# A nanobody against the helix and strand face of a DUF4242 protein

## The starting interface

The starting design is a 113-residue nanobody set against a DUF4242 domain-containing protein from Mycobacteriaceae. Every structure and outcome here is computed, and none is measured.

Target sequence: MSGAVPTATRFLVEWYRPDLTPQSTDDLVADLDRATADLSAEGSPVWVLMTLAVPTDEVLYGVFAAHSPDVVQAACIRAGAAPERMSYDVDARITEHFRVGSSGPPPQLAV

Starting nanobody: QVQLQESGGGLVQAGGSLRLSCAASGNIFNLFGAGWYRQAPGKEREFVAAIQGLGNTAYADSVKGRFTISRDNAKNTVYLQMNSLKPEDTAVYYCASADEDYWGQGTQVTVSS

Predicted starting complex, target first:
Amino acid sequence: MSGAVPTATRFLVEWYRPDLTPQSTDDLVADLDRATADLSAEGSPVWVLMTLAVPTDEVLYGVFAAHSPDVVQAACIRAGAAPERMSYDVDARITEHFRVGSSGPPPQLAV
Amino acid sequence: QVQLQESGGGLVQAGGSLRLSCAASGNIFNLFGAGWYRQAPGKEREFVAAIQGLGNTAYADSVKGRFTISRDNAKNTVYLQMNSLKPEDTAVYYCASADEDYWGQGTQVTVSS
Repeated sequence: MSGAVPTATRFLVEWYRPDLTPQSTDDLVADLDRATADLSAEGSPVWVLMTLAVPTDEVLYGVFAAHSPDVVQAACIRAGAAPERMSYDVDARITEHFRVGSSGPPPQLAV
Repeated sequence: QVQLQESGGGLVQAGGSLRLSCAASGNIFNLFGAGWYRQAPGKEREFVAAIQGLGNTAYADSVKGRFTISRDNAKNTVYLQMNSLKPEDTAVYYCASADEDYWGQGTQVTVSS
């Protein structure tokens, strides 16, 4: 067997948001941060990894990590923003430079 | 590649304290948050604590009031302060990035009665 610990799967949530503003985006992200923390404490780990606002399309996207789509939906509903659409088994990739940071990595840890 | 390294585990008597550290080789904890999990012998891995991307914290009921998760963004490190330890807290403790792509190898915590 591989020695890798299984990862949570990823979900893409779309919200239709006419009149999307930086403030309304910040407010939703804060509500999601709280909702995901609360659900995690209840035994259902869930995380907001990224949000992408596209005001010209009137859409906000959210990328979540969780072990069930029902938990993602619950987080969104608790945050006051039921999903317009949810996509499952999303392959989200973040470039190595973004993850490592701008000042260079700390010393490589032994594997 | 981002790597995670736990430290701070050990043997402690009931009622004692330990502080676990999880150092990352990248800026992953600032962006996504982090979690601590544990697995006791013969049991499934269970959630212990989380710190979300904006800093909201969450704890399993069994550890609320005794454990505190925190992070030091300048050091890319997440901590778990464990107070009032009980024999039931005996487990291997794992840190993980919030996206669960990266896990440490675990640190043993043993609480003797």

Numbering is sequential along each chain, with no antibody scheme.

The binder's CDR2 lies along a target helix, where Gly53, Leu54 and Asn56 hydrogen-bond to target Asp33. Binder Ala50, Gln52 and Ala98 gather around target Trp47, on a neighbouring strand. In CDR3, Asp99 and Asp101 form salt bridges with target Arg10 and Arg99, while Glu100 reaches target His67. In CDR1, Leu31 rests on target Phe98, and Phe32 on target Leu49 and Ile94. This is the initial working design.

## Target Trp47 and its surroundings

With valine in place of Gly33 and asparagine in place of Asp99, predicted binding is reduced. Binder Gly33 only grazes target Trp47, while Asp99 pairs with target Arg10 and Arg99 and lies against Leu49. The variant cannot be placed reliably, so added bulk and lost charge both remain possible causes.

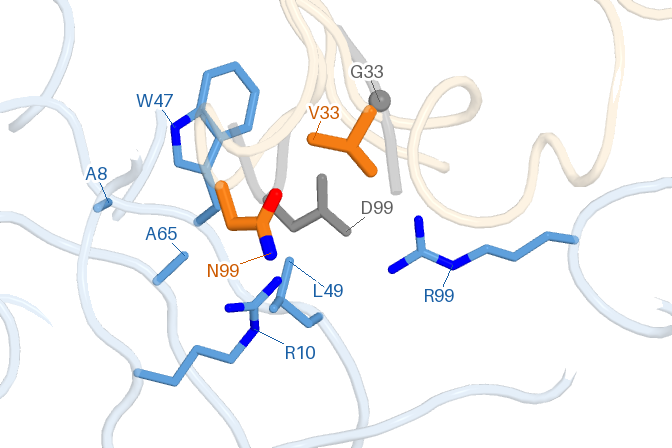
Valine in place of Gly33 and asparagine in place of Asp99, overlaid on the earlier pose near target Arg10, Trp47 and Arg99, with old side chains gray, new ones orange and target residues blue. Each close-up shows one of several predicted models, with close polar atoms joined by dashes; the description keeps to bonds found in a majority of the models.

Alanine in place of Gly53 leaves predicted binding unchanged. This CDR2 position bonds to target Asp33 through its backbone, which alanine does too. Binder Asn56 loses its hydrogen bond to target Arg34 at no evident net cost. The working design keeps glycine.

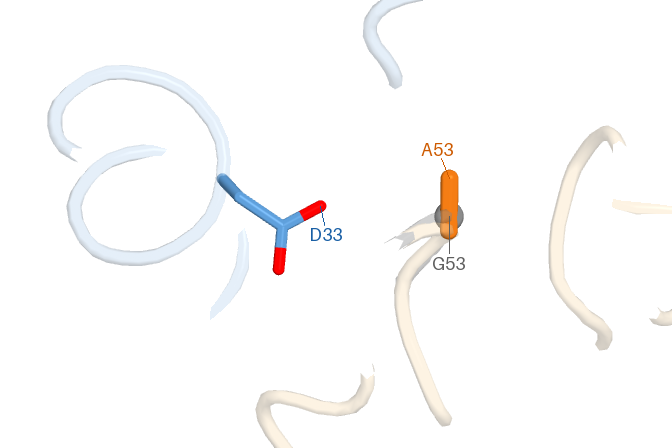
Alanine in place of Gly53, beside target Asp33.

Predicted binding is also unchanged with alanine in place of Gly35. The added methyl turns a marginal approach to target Trp47 into packing, and binder Gln52 gains a hydrogen bond to the backbone of target Thr36. Binder Tyr102 stops resting on target Arg99, which may offset those gains. The substitution is not kept.

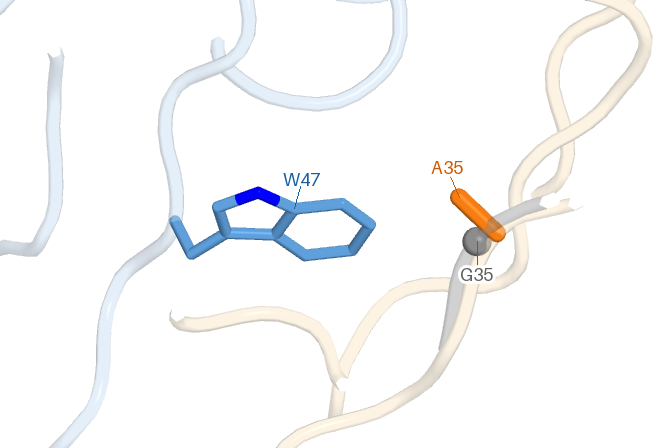
Alanine in place of Gly35, beside target Trp47.

Serine in place of Gly33 makes no appreciable difference to predicted binding. Serine settles against target Trp47, but the nanobody shifts, and its Leu31 and Phe32 leave target Phe98, Leu49 and Ile94. One patch of contact seems to be traded for another, and Gly33 stays.

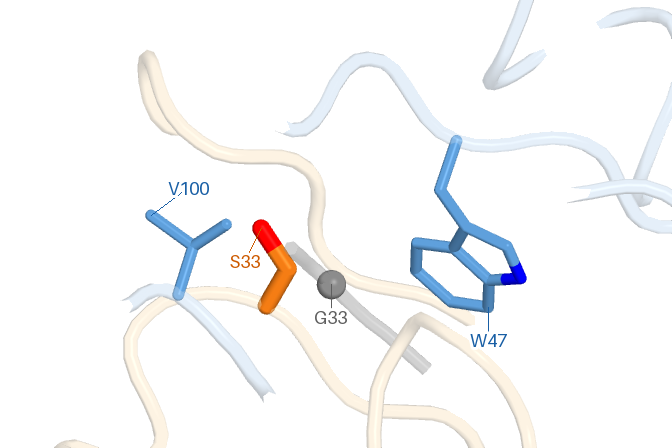
Serine in place of Gly33, with target Trp47 and Val100.

Isoleucine in place of both Gly33 and Ala98 is disfavored by the calculation. Both positions border target Trp47, which binder Ala98 touches and also hydrogen-bonds through its backbone. Branched side chains may crowd this spot, but no dependable model emerges, and neither substitution can be blamed alone.

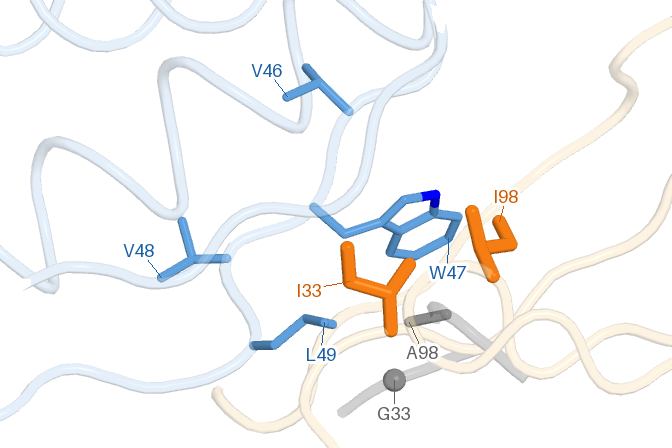
Isoleucine in place of Gly33 and Ala98, overlaid on the earlier pose beside target Val46, Trp47, Val48 and Leu49.

Phenylalanine in place of Ala34, together with leucine in place of Glu100, reduces predicted binding. Binder Ala34 hardly reaches target Trp47, whereas Glu100 lies against target Ala8 and hydrogen-bonds to His67. Leucine cannot make that side-chain bond, and a large ring at position 34 might disturb the nanobody's own packing. The variant's placement is too uncertain to tell these apart.

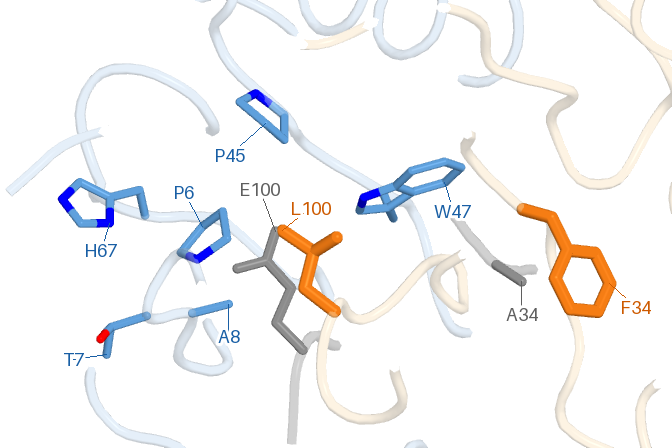
Phenylalanine in place of Ala34 and leucine in place of Glu100, with target Ala8, Trp47 and His67.

## The flanking loops and the target's arginines

A variant with serine in place of Phe32 and arginine in place of Gly53 leaves predicted binding unchanged and is not adopted. Serine gives up the ring's contacts with target Leu49 and Ile94, and binder Glu100 no longer rests on target Ala8. Arginine preserves the backbone bond to target Asp33. The aromatic contact may be worth little, although compensation by arginine cannot be excluded.

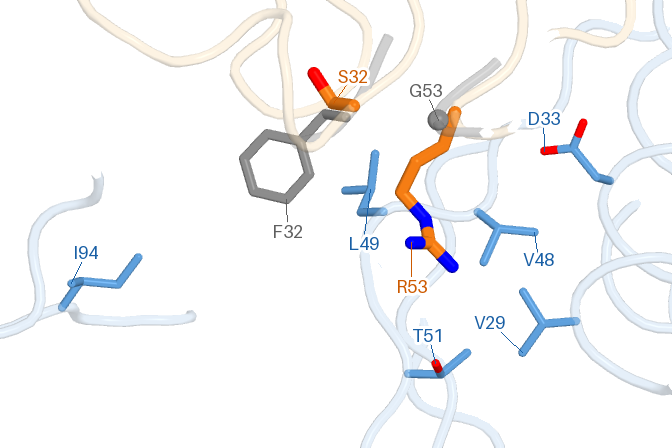
Serine in place of Phe32 and arginine in place of Gly53, with target Asp33, Leu49 and Ile94.

When serine in place of Gly33 is combined with leucine in place of Asp101, predicted binding stays level. The shift and lost CDR1 contacts seen with serine alone recur. Leucine also forfeits the salt bridges to target Arg10 and Arg99, merely brushing Arg10. Those bridges appear dispensable here, perhaps because binder Asp99 still offers a nearby negative charge. Neither substitution is kept.

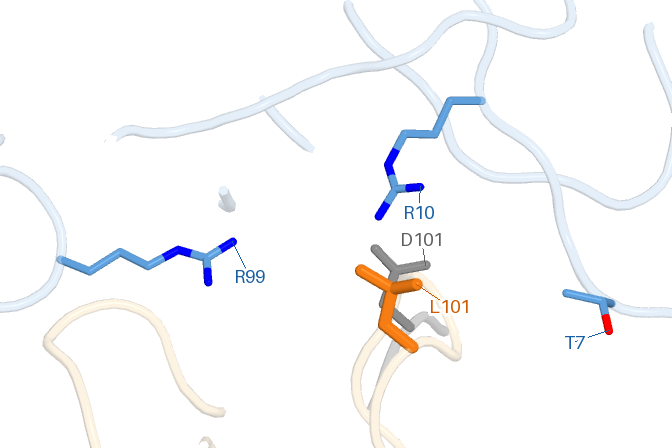
Leucine in place of Asp101, with target Thr7, Arg10 and Arg99.

The calculation disfavors arginine in place of Glu100. Glutamate fits against target Ala8 and can accept a hydrogen bond from His67. A longer, positive side chain plausibly suits that site poorly, though the variant yields no trustworthy arrangement to confirm this.

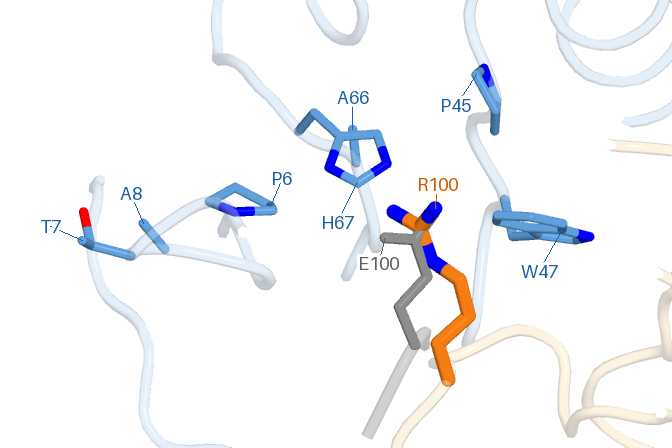
Arginine in place of Glu100, with target Ala8, Pro45, Trp47 and His67.

With arginine in place of Gln52 and phenylalanine in place of Asp101, predicted binding is reduced. Binder Gln52 spans helix and strand, touching target Thr36, Ala37 and Trp47 and hydrogen-bonding to Thr36 and the Val46 backbone. Since losing the Asp101 salt bridges is tolerated in the leucine variant, a poor fit for arginine is a reasonable suspicion. The complex is not modelled reliably, however, and phenylalanine may contribute.

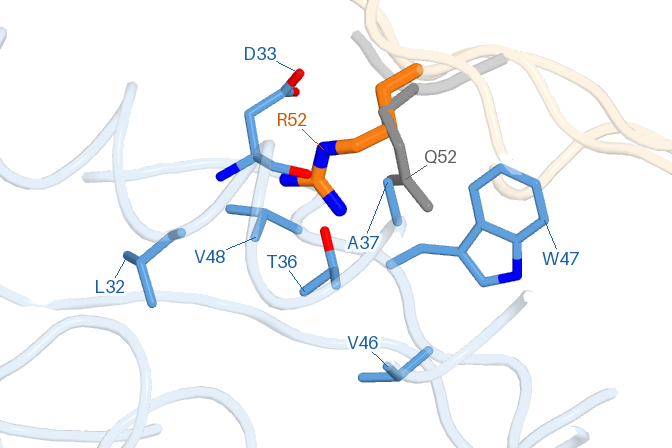
Arginine in place of Gln52, overlaid on the earlier pose among target Thr36, Ala37, Val46 and Trp47.

Glutamate in place of Ile28 leaves predicted binding unchanged. A glancing CDR1 contact with target Arg99 becomes a salt bridge, while binder Glu100 loses its packing against target Ala8. The new ion pair may only just repay the cost of shedding water. The starting sequence remains the working design.

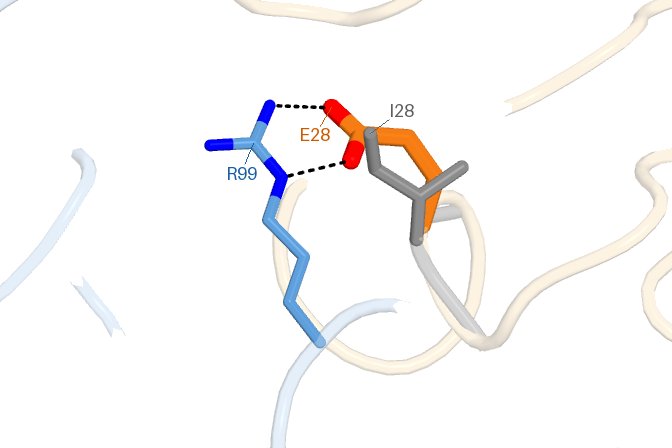
Glutamate in place of Ile28, beside target Arg99.

## CDR3 against the strand

Glycine in place of Ala98 improves predicted binding and enters the working design. The methyl contact with target Trp47 disappears, but the backbone hydrogen bond survives, and binder Glu100 gains its own hydrogen bond to Trp47. A smaller, more flexible residue may let CDR3 settle better around the tryptophan.

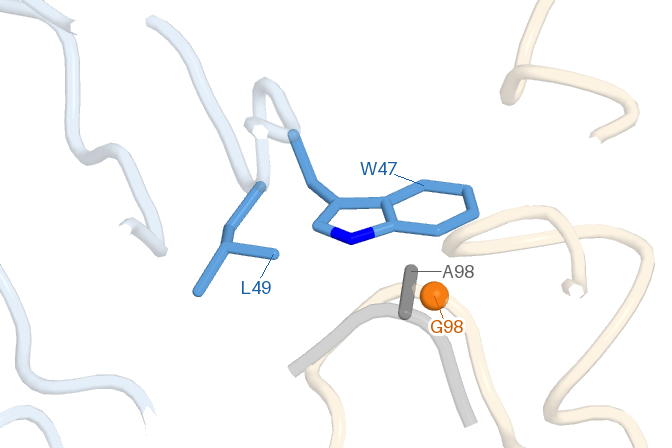
Glycine in place of Ala98, with target Trp47 and Leu49.

On this background, isoleucine in place of Glu100 is disfavored by the calculation. Its side chain cannot reproduce glutamate's hydrogen bonds to target Trp47 and His67, and the variant finds no convincing placement. Together with the leucine and arginine variants, this suggests that the site prefers an acidic hydrogen-bond acceptor.

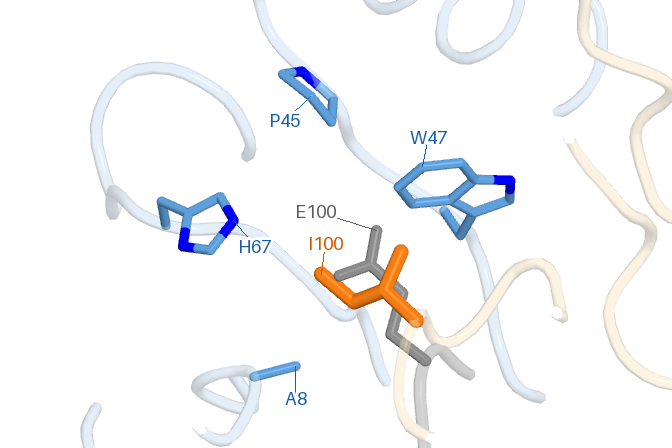
Isoleucine in place of Glu100, with target Ala8, Pro45, Trp47 and His67.

## The target helix and the CDR1 edge

Predicted binding is sharply reduced by isoleucine in place of Gly55. This CDR2 glycine scarcely meets target Asp33, and the variant's position is unresolved, so contacts do not explain the loss. Glycine may permit a turn that a branched residue cannot adopt, holding its neighbours toward Asp33.

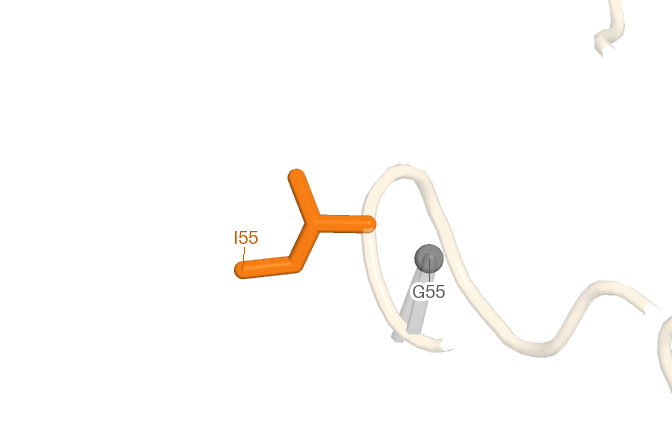
Isoleucine in place of Gly55, overlaid on the earlier pose, with no target residue near enough to draw.

Serine in place of Asn56 is favored by the calculation and joins Gly98 in the working design. Serine keeps the backbone and side-chain hydrogen bonds to target Asp33 and still lies against Asp33 and Arg34. Binder Gln52 now touches Asp33 too, and the Gly55 backbone bonds to it. The shorter side chain probably lets the loop close more snugly around the carboxylate.

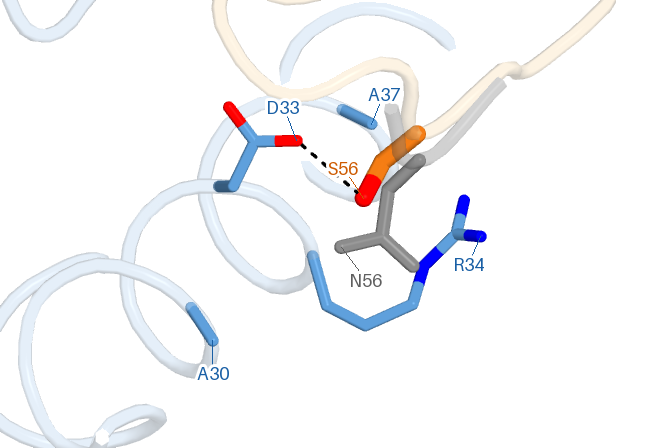
Serine in place of Asn56, with target Ala30, Asp33, Arg34 and Ala37.

With asparagine in place of Phe32 and glycine in place of Ala58, predicted binding is greatly improved, and both are carried forward. Position 32 exchanges packing against target Leu49 and Ile94 for faint contact with Trp47 and Leu49. Position 58, formerly pressed against target Ala37 and Ala41, now only skims them. Binder Gln52 regains the hydrogen bond to the target Val46 backbone seen in the starting design. Less bulk may allow better seating, but the contacts do not fully explain so large a gain, and neither substitution can be credited alone.

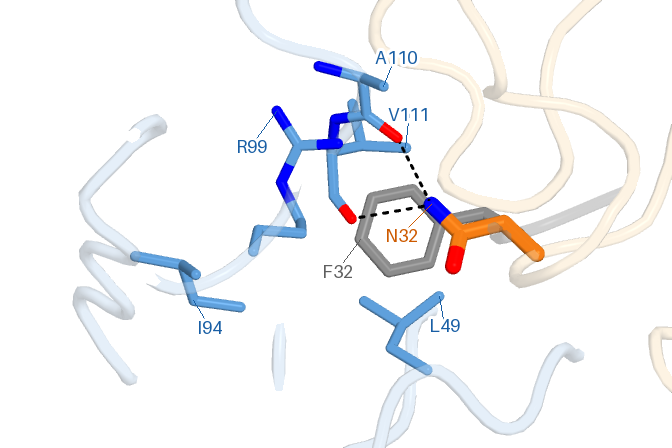
Asparagine in place of Phe32, with target Leu49, Ile94 and Arg99.

## The interface as a whole

The best design carries Asn32, Ser56, Gly58 and Gly98. Its predicted binding is greatly improved over the start, and its interface is modelled with moderate confidence.

Final nanobody: QVQLQESGGGLVQAGGSLRLSCAASGNIFNLNGAGWYRQAPGKEREFVAAIQGLGSTGYADSVKGRFTISRDNAKNTVYLQMNSLKPEDTAVYYCASGDEDYWGQGTQVTVSS

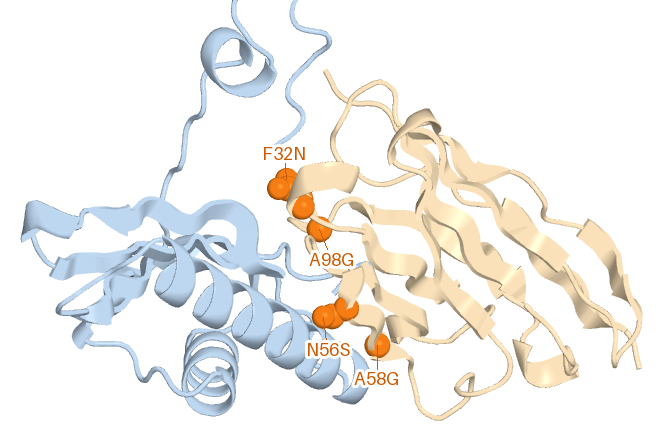
The final complex, with the target pale blue, the binder pale orange and side chains that differ from the start as orange spheres.

The predictions favor a compact CDR2 whose backbone, from position 53 to 56, hydrogen-bonds to target Asp33. Glycine suits position 55 and serine suits 56, while Leu54 supplies hydrophobic contact with target Val29 and Ala30. Binder Gln52 provides a neutral, polar link between the helix and target Trp47, which also meets binder Ala50 and the Gly98 backbone.

In CDR3, the predictions favor glycine at 98 and glutamate at 100, facing target His67. Binder Asp99 is worth keeping opposite target Arg10, although it is never varied alone. The charge at 101 looks less important, and the best design has no steady contact with target Ile94, Phe98 or Arg99.

The calculation also prefers Asn32 and Gly58, as a pair, to their larger predecessors. It argues against isoleucine at 55 and against hydrophobic or positive side chains at 100. Added bulk at 33, 34, 52 and 98, all bordering target Trp47, is also best avoided, though that warning rests on paired substitutions.